Nanobody designs against a Flavobacteriaceae DUF4136 domain-containing protein

Target sequence: MKTLKSIFALVSLICLVSCSSSKQTTVLDDDYKLTTVEYQAEDNSIEDLLNSYSDKSKFKKGQSLKESTFIQERERIAKLIRENKDPNFSIDQVSFEVDTTSTKNKFSVTAVVKE

Starting nanobody, numbered sequentially along the chain: EVQLQASGGGLVQAGGSLRLSCAASGRDFSSAVMAWFRQAPGKEREFVTAINLEFGIISYTDSVKGRFTISRDNAKNTVYLEMNSLKPEDTAVYYCATTERSILILSNIKSPADYWGQGTQVTVSS

A model of the two together, with the target as the first chain:
Amino acid sequence: MKTLKSIFALVSLICLVSCSSSKQTTVLDDDYKLTTVEYQAEDNSIEDLLNSYSDKSKFKKGQSLKESTFIQERERIAKLIRENKDPNFSIDQVSFEVDTTSTKNKFSVTAVVKE
Amino acid sequence: EVQLQASGGGLVQAGGSLRLSCAASGRDFSSAVMAWFRQAPGKEREFVTAINLEFGIISYTDSVKGRFTISRDNAKNTVYLEMNSLKPEDTAVYYCATTERSILILSNIKSPADYWGQGTQVTVSS
Repeated sequence: MKTLKSIFALVSLICLVSCSSSKQTTVLDDDYKLTTVEYQAEDNSIEDLLNSYSDKSKFKKGQSLKESTFIQERERIAKLIRENKDPNFSIDQVSFEVDTTSTKNKFSVTAVVKE
Repeated sequence: EVQLQASGGGLVQAGGSLRLSCAASGRDFSSAVMAWFRQAPGKEREFVTAINLEFGIISYTDSVKGRFTISRDNAKNTVYLEMNSLKPEDTAVYYCATTERSILILSNIKSPADYWGQGTQVTVSS
């Protein structure tokens, strides 16, 4: 038994926790403001449905980057598709492409529905 | 123990397509960020794309936007990279990677992942 190796392993774990809590992506969360939201789907009828209800989007122009908005919008899209097109639609078929490179301190979102 | 198995590389002509897979095991990945990086000979490893599996948030490096698509199969703990319109400049060893950290978007090549898979070679001939 190597108590020194066990102590070193615990120190390494503590360092990993500290590195995780540093929130390497928090720079993207600070002052990034939403510019645009777009909707895409391979199925044109689903894309048309999403565009028809874009005014109900949980995303607000100028908002900050927030986890809760993505959760709510994903649920909204899934519910909309289940009620209108496919009762078996999986929420996992909804994803969001986020672009933070086009304008300083801005982000844009494309909601993408697959199959 | 976390294991990442990347596969699907190969030789393809310019303009062609390949699909890479990264199967993950050893923990619950429902809230993980899964990413693809690549390294060409003599160059630094660079970020290609990532997906936050909890929220379905995706980012791409500019050079692959519109040509590469990341996707997932949560039932199989697998992410895919569909690579279309391949160019000789895409030739590299492709690595899948993940992090334990709670990260909304991983789009910075300065933010190394905690776990790395073995690379899979992609070669695009002109």

All structures and effects on binding described here came from computational prediction, not from laboratory measurement.

Design 1. Swaps: I to Q at position 57 in CDR2 and S to D at position 107 in CDR3; predicted standing: far below the running best, the starting nanobody. Binder I57 had rested against target F70 and V98, while binder S107 had grazed target L28 and T100. The variant could not be placed reliably on the target. A polar amide may have suited the hydrophobic patch poorly, but the new charge at 107 could also have been responsible.

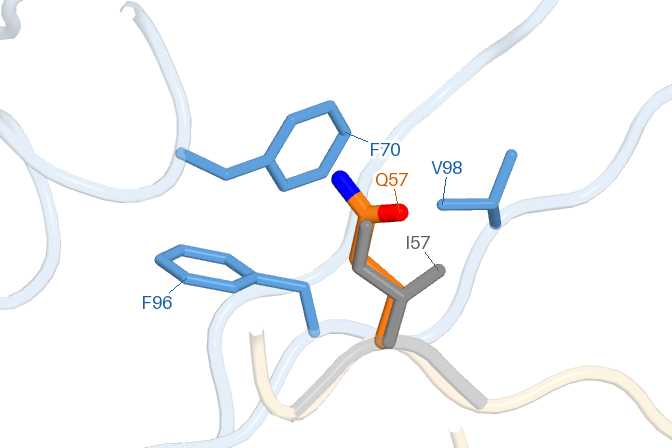
The I to Q swap at 57, overlaid on the earlier pose near target F70, F96 and V98, with the old side chain gray, the new one orange and target residues blue. In every panel, a dashed line is a polar contact in that particular model; the discussion ignores those that don't recur across predictions.

Design 2. For the variant with R to Y at position 101 and P to N at position 112, both in CDR3, predicted affinity fell relative to the running best. Binder R101 had hydrogen-bonded to target Q24, which binder P112 had only brushed. No dependable binding geometry emerged afterward. Losing that bond or the proline's restraint on the loop may have mattered, and both swaps were dropped.

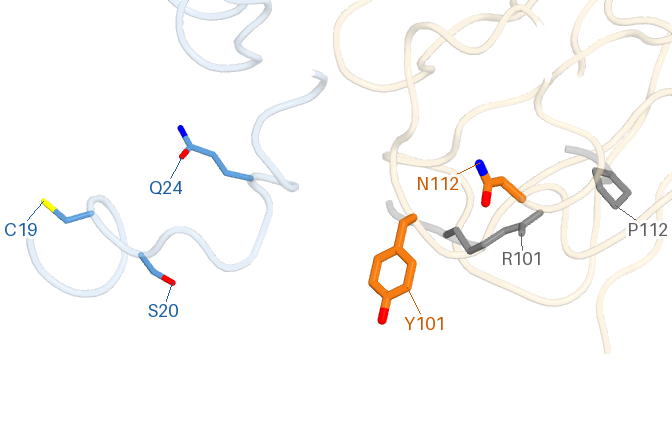
The R to Y swap at 101 and P to N swap at 112, with target C19, S20 and Q24.

Design 3. When V to T at position 33 in CDR1 and F to V at position 55 in CDR2 were introduced into the running best, modelled binding improved. Position 33 made no lasting target contact in either form. Binder F55 had lain against target E67 and I71; in a shifted pose, V55 kept both and also reached F70. The smaller side chain may have fitted this helical surface more closely, although its effect was not separated from that of T33. Both swaps were carried forward.

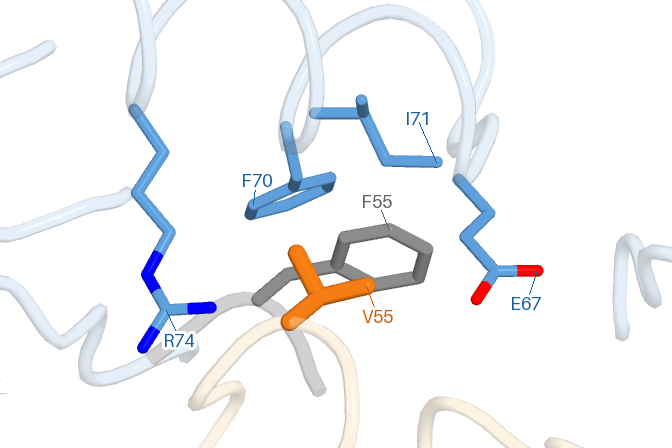
The F to V swap at 55, with target E67, F70, I71 and R74.

Design 4. With I to L at position 57 applied to the running best, predicted binding was greatly reduced. Binder I57 had leaned on target F70, and L57 touched V98 as well. The pose moved, giving binder L53 a backbone hydrogen bond to target R74 but costing binder K65 its hydrogen bond to target T101. Leucine branches farther from the backbone than isoleucine, and that shape may have seated CDR2 less well. I57 stayed.

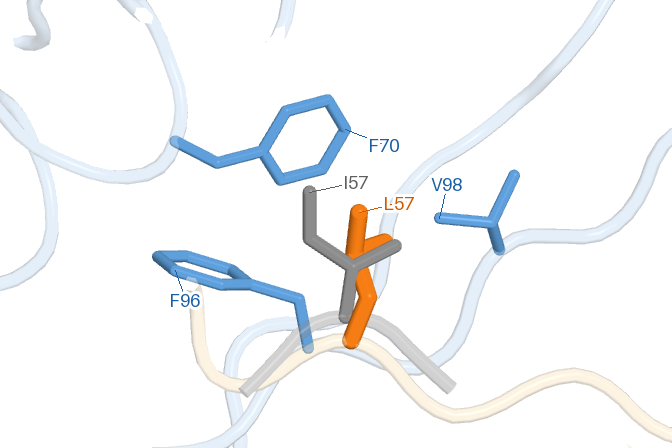
The I to L swap at 57, with target F70, F96 and V98.

Design 5. Swap: I to K at position 109 in CDR3; predicted standing: ahead of the running best. Binder I109 had lacked a consistent partner, whereas K109 formed a salt bridge with target D29 as the pose adjusted. Trading a hydrophobic side chain unused by the interface for a complementary charge plausibly explained the gain. K109 joined T33 and V55 in the running best.

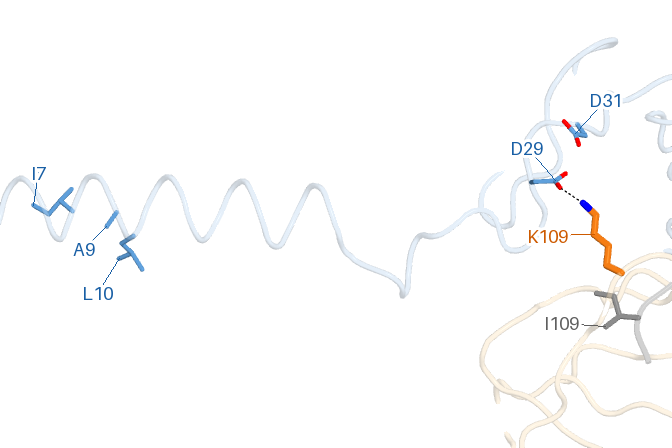
The I to K swap at 109, with target I7, A9, L10, D29 and D31.

Design 6. For the variant with I to R at position 58 in CDR2 and I to A at position 103 in CDR3, computed affinity fell far below that of the running best. Binder R58 kept the backbone hydrogen bonds to target F96 and V98, adding a hydrogen bond to S95 and contact with E97. Binder I103 had nestled against target V27 and E67, but A103 only skimmed T26. The pose shifted, and binder R72 no longer sat near the like charge of target R74. Lost packing at 103 may have outweighed these apparent gains, though R58 could not be cleared of blame. Neither swap was kept.

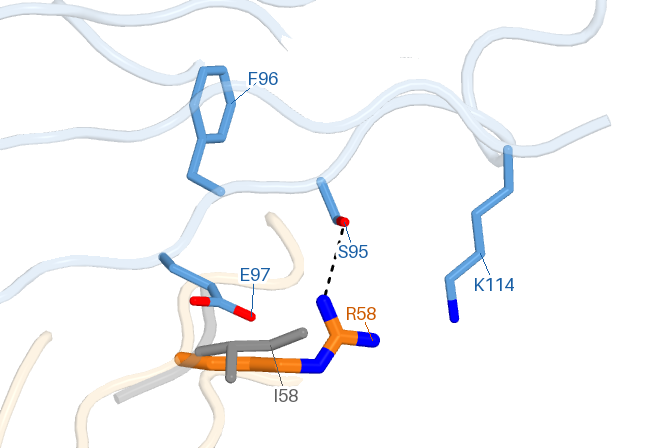
The I to R swap at 58, with target S95, F96, E97 and K114.

Design 7. When S to W at position 59 in CDR2 was introduced into the running best, predicted binding weakened. Binder S59 had scarcely reached target V98, while W59 pressed against it in a shifted pose. The bulky ring may have disturbed the neighboring backbone pairing with the target strand, so the added contact brought no net benefit. Serine was retained.

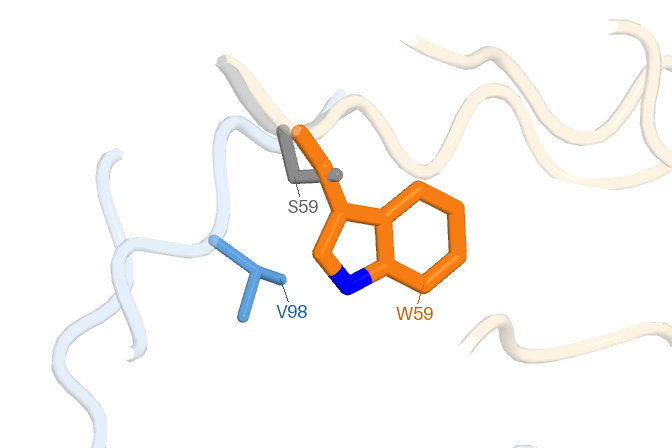
The S to W swap at 59 beside target V98, with the old binder overlaid on the new pose.

Design 8. With I to V at position 58 in CDR2 and L to Q at position 104 in CDR3 applied, binding was expected to be weaker than for the running best. The pose moved, but binder V58 preserved the backbone bonds to target F96 and V98 and picked up contact with E97. Binder L104 had covered target V98, whereas Q104 found no stable partner. Losing that hydrophobic contact was a likely cause, although the swaps were not tested separately. Both were discarded.

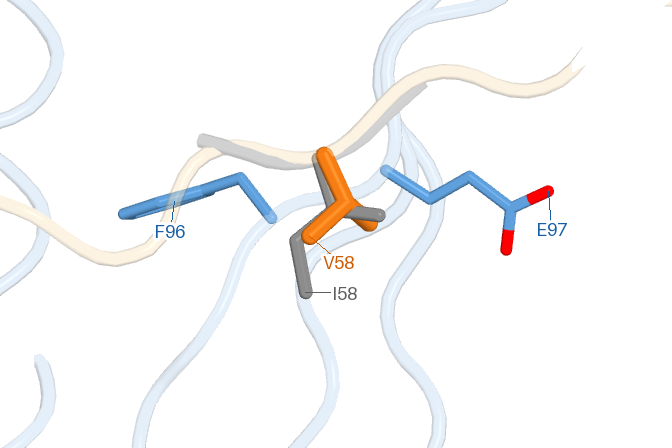
The I to V swap at 58 near target F96 and E97, with the old binder overlaid on the new pose.

Design 9. Swap: I to L at position 57, now with K109 present; predicted standing: far behind the running best. Binder L57 met target F70 and V98, just as I57 did in this background, but the nanobody adopted a different pose. The contact partners alone did not explain the loss. Together with design 4, the result suggested that this site depended on isoleucine's shape as well as its hydrophobicity, and I57 was kept.

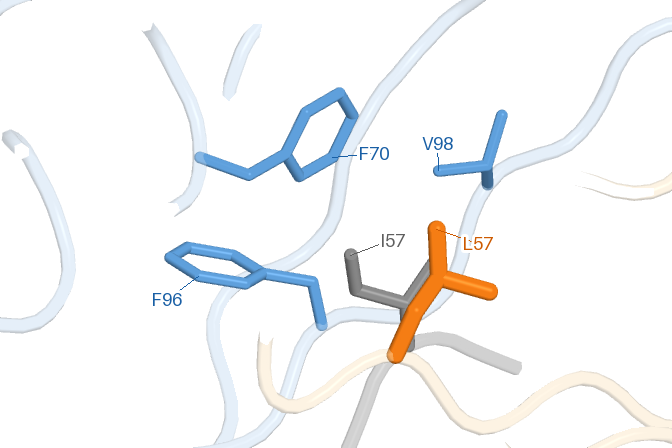
The I to L swap at 57, shown with target F70, F96 and V98.

Design 10. For the variant with I to R at position 103 in CDR3, predicted affinity fell steeply relative to the running best. Binder I103 had packed against target V27 and E67. R103 made only glancing contact with V27 and formed no salt bridge with E67, and a new contact between binder L104 and target L65 did not compensate. As with the alanine in design 6, lost hydrophobic packing offered a reasonable explanation. The swap was dropped.

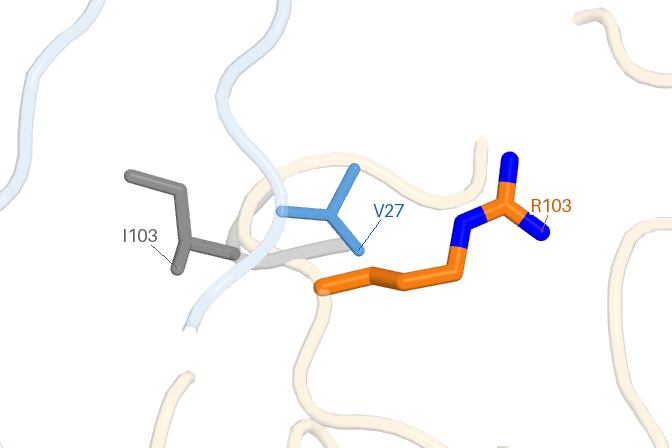
The I to R swap at 103 near target V27, with the old binder overlaid on the new pose.

Design 11. When S to F at position 107 in CDR3 was introduced into the running best, modelled binding was essentially unchanged. Binder S107 had held no persistent contact, while F107 settled against target L65, V98 and T100. As the pose shifted, binder L104 reached target L65, and binder E54 lost its close approach to the like-charged target E67. These changes looked favorable and did not explain the level outcome. The running best kept serine.

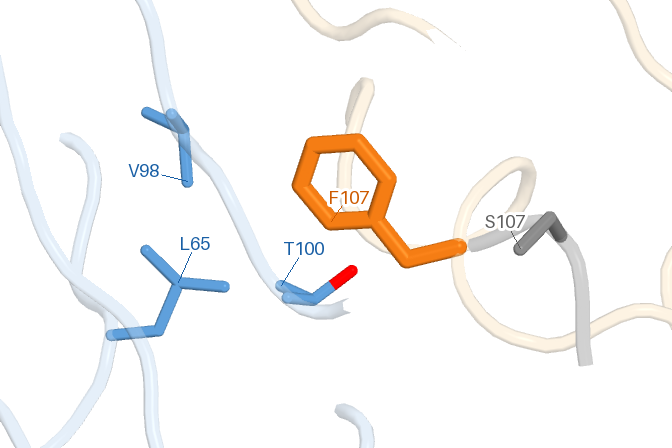
The S to F swap at 107 near target L65, V98 and T100, with the old binder overlaid on the new pose.

Design 12. With S to V at position 102 in CDR3 applied to the running best, computed binding was sharply reduced. Binder S102 had sat against target V27, whereas V102 lay against E67. A branched, nonpolar side chain may have crowded this spot while offering the carboxylate no hydrogen bond. Valine was not adopted.

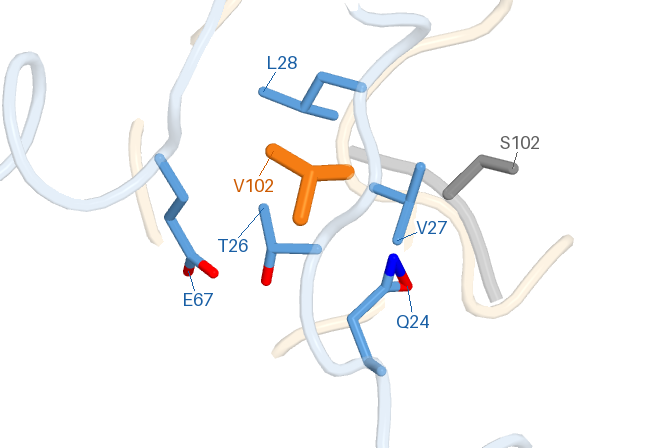
The S to V swap at 102, with target Q24, T26, V27, L28 and E67.

Design 13. Swap: R to K at position 101 in CDR3; predicted standing: about level with the running best. By this stage binder R101 only brushed target V27, and K101 had no regular contact. Exchanging one positive side chain for another at the margin of the interface apparently mattered little. R101 remained.

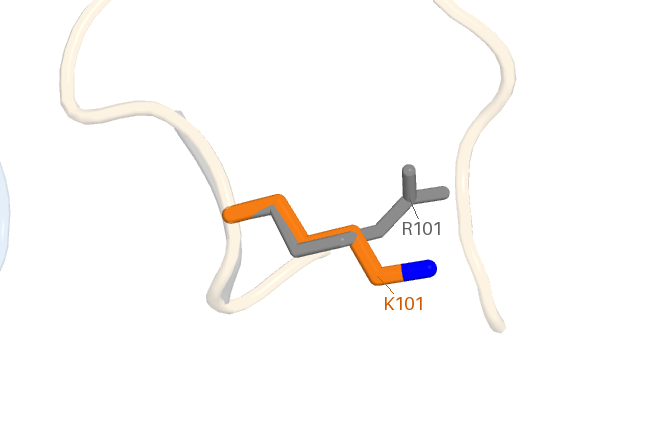
The R to K swap at 101, with no target residue near enough to draw.

Design 14. For the variant with S to K at position 102, predicted affinity fell relative to the running best. Binder K102 exchanged serine's contact with target V27 for packing and a salt bridge with E67, and the altered pose brought binder I103 against target T26. Charge pairing may have made lysine less costly than valine, but both results pointed to a preference for a small residue here. S102 stayed.

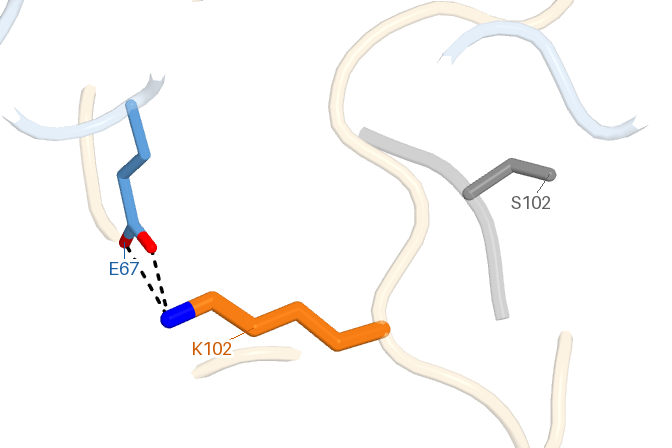
The S to K swap at 102 beside target E67, with the old binder overlaid on the new pose.

Design 15. When E to T at position 100 in CDR3 was introduced into the running best, binding was predicted to weaken. Neither binder residue engaged the target consistently, so direct contacts did not account for the result. The pose did move, perhaps reflecting a role for the glutamate in shaping the loop. The swap was set aside.

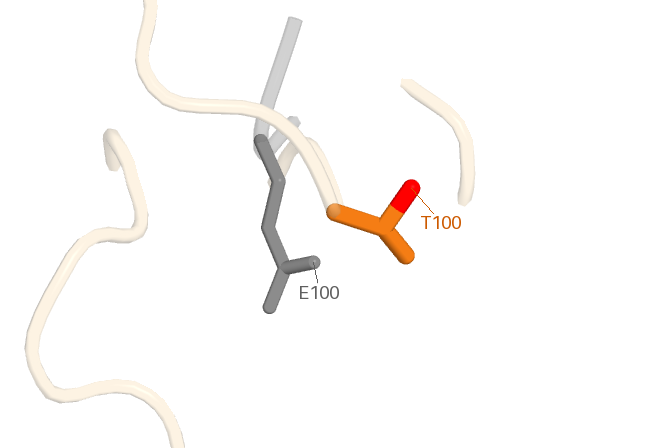
The E to T swap at 100, with the old binder overlaid on the new pose and no target residue near enough to draw.

Design 16. With L to A at position 106 in CDR3 applied to the running best, modelled binding was enhanced. Binder L106 had rested on target Y32 and T100, while A106 only grazed T100 and T101. In the shifted pose, binder I105 took up contact with target Y32, and binder I57 gave up target V98. Removing bulk may have let the loop settle more favorably, with its neighbor supplying the packing. A106 was carried forward.

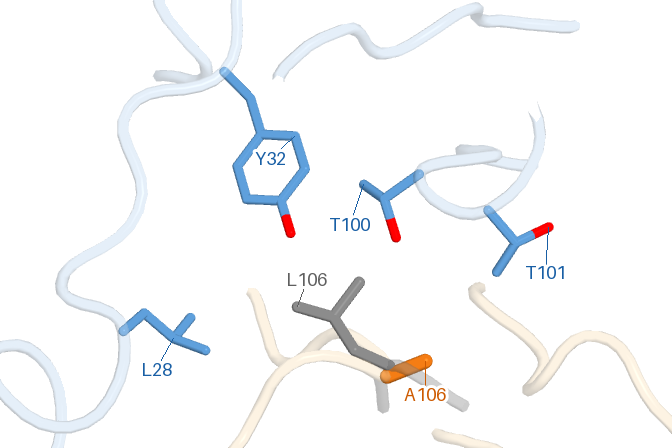
The L to A swap at 106, with target L28, Y32, T100 and T101.

Design 17. Swap: P to T at position 112 in CDR3; predicted standing: roughly matching the running best. Neither binder P112 nor T112 made sustained contact with the target. The proline's rigidity seemed dispensable in this background, but threonine offered no clear advantage and was not kept.

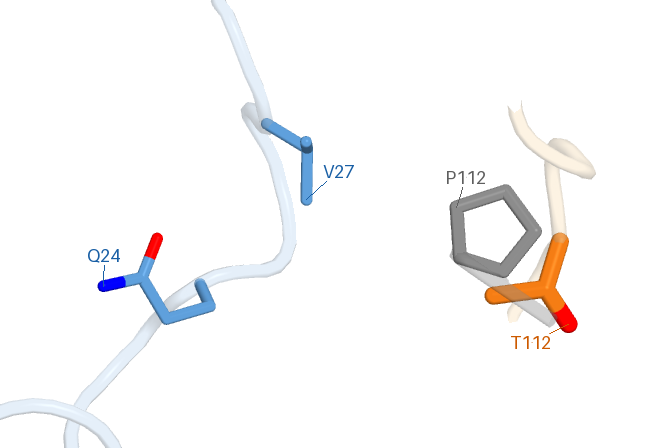
The P to T swap at 112, with target Q24 and V27.

The overall best was design 16, which was predicted to bind far better than the starting nanobody. It carried V to T at position 33, F to V at position 55, L to A at position 106 and I to K at position 109.

Final sequence: EVQLQASGGGLVQAGGSLRLSCAASGRDFSSATMAWFRQAPGKEREFVTAINLEVGIISYTDSVKGRFTISRDNAKNTVYLEMNSLKPEDTAVYYCATTERSILIASNKKSPADYWGQGTQVTVSS

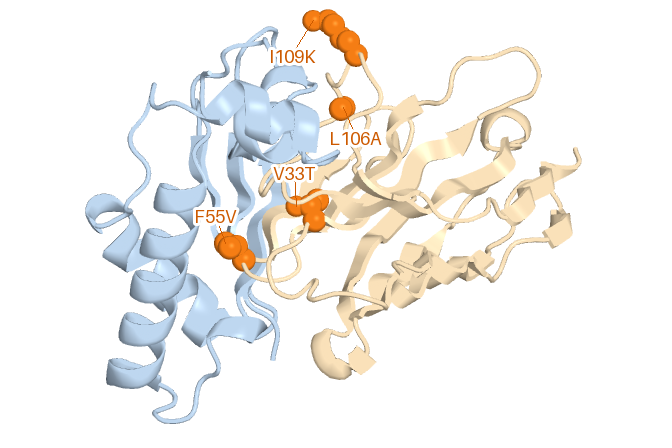
The whole final complex, with the target pale blue, the binder pale orange and side chains that differ from the start as orange spheres.

In the confidently modelled final interface, binder G56 and I58 paired backbone to backbone with the target strand at F96 and V98. The framework extended this contact: binder Y60 lay against target E97, D62 and K65 hydrogen-bonded to target T101, and K65 formed a salt bridge with target D99. Beside this pairing, the predictions favored compact hydrophobic residues against target F70 and I71, namely isoleucine at 57 and valine at 55, the latter tested only alongside T33.

In CDR3, the predictions favored a small polar serine at 102, hydrogen-bonded to target E67, and hydrophobic side chains at 103 and 105, with I103 against target L65, K66, E67 and F70 and I105 against target Y32, L65 and T100. They also favored alanine at 106 and lysine at 109, although the lysine's salt bridge was not among the final contacts. They argued against leucine at 57, tryptophan at 59, threonine at 100, larger residues at 102 and arginine at 103. Glutamine at 57 or 104 and alanine at 103 were suspect too, but appeared only in paired swaps. Overall, the predictions favored side chains whose size and shape suited the site over those that simply added contacts.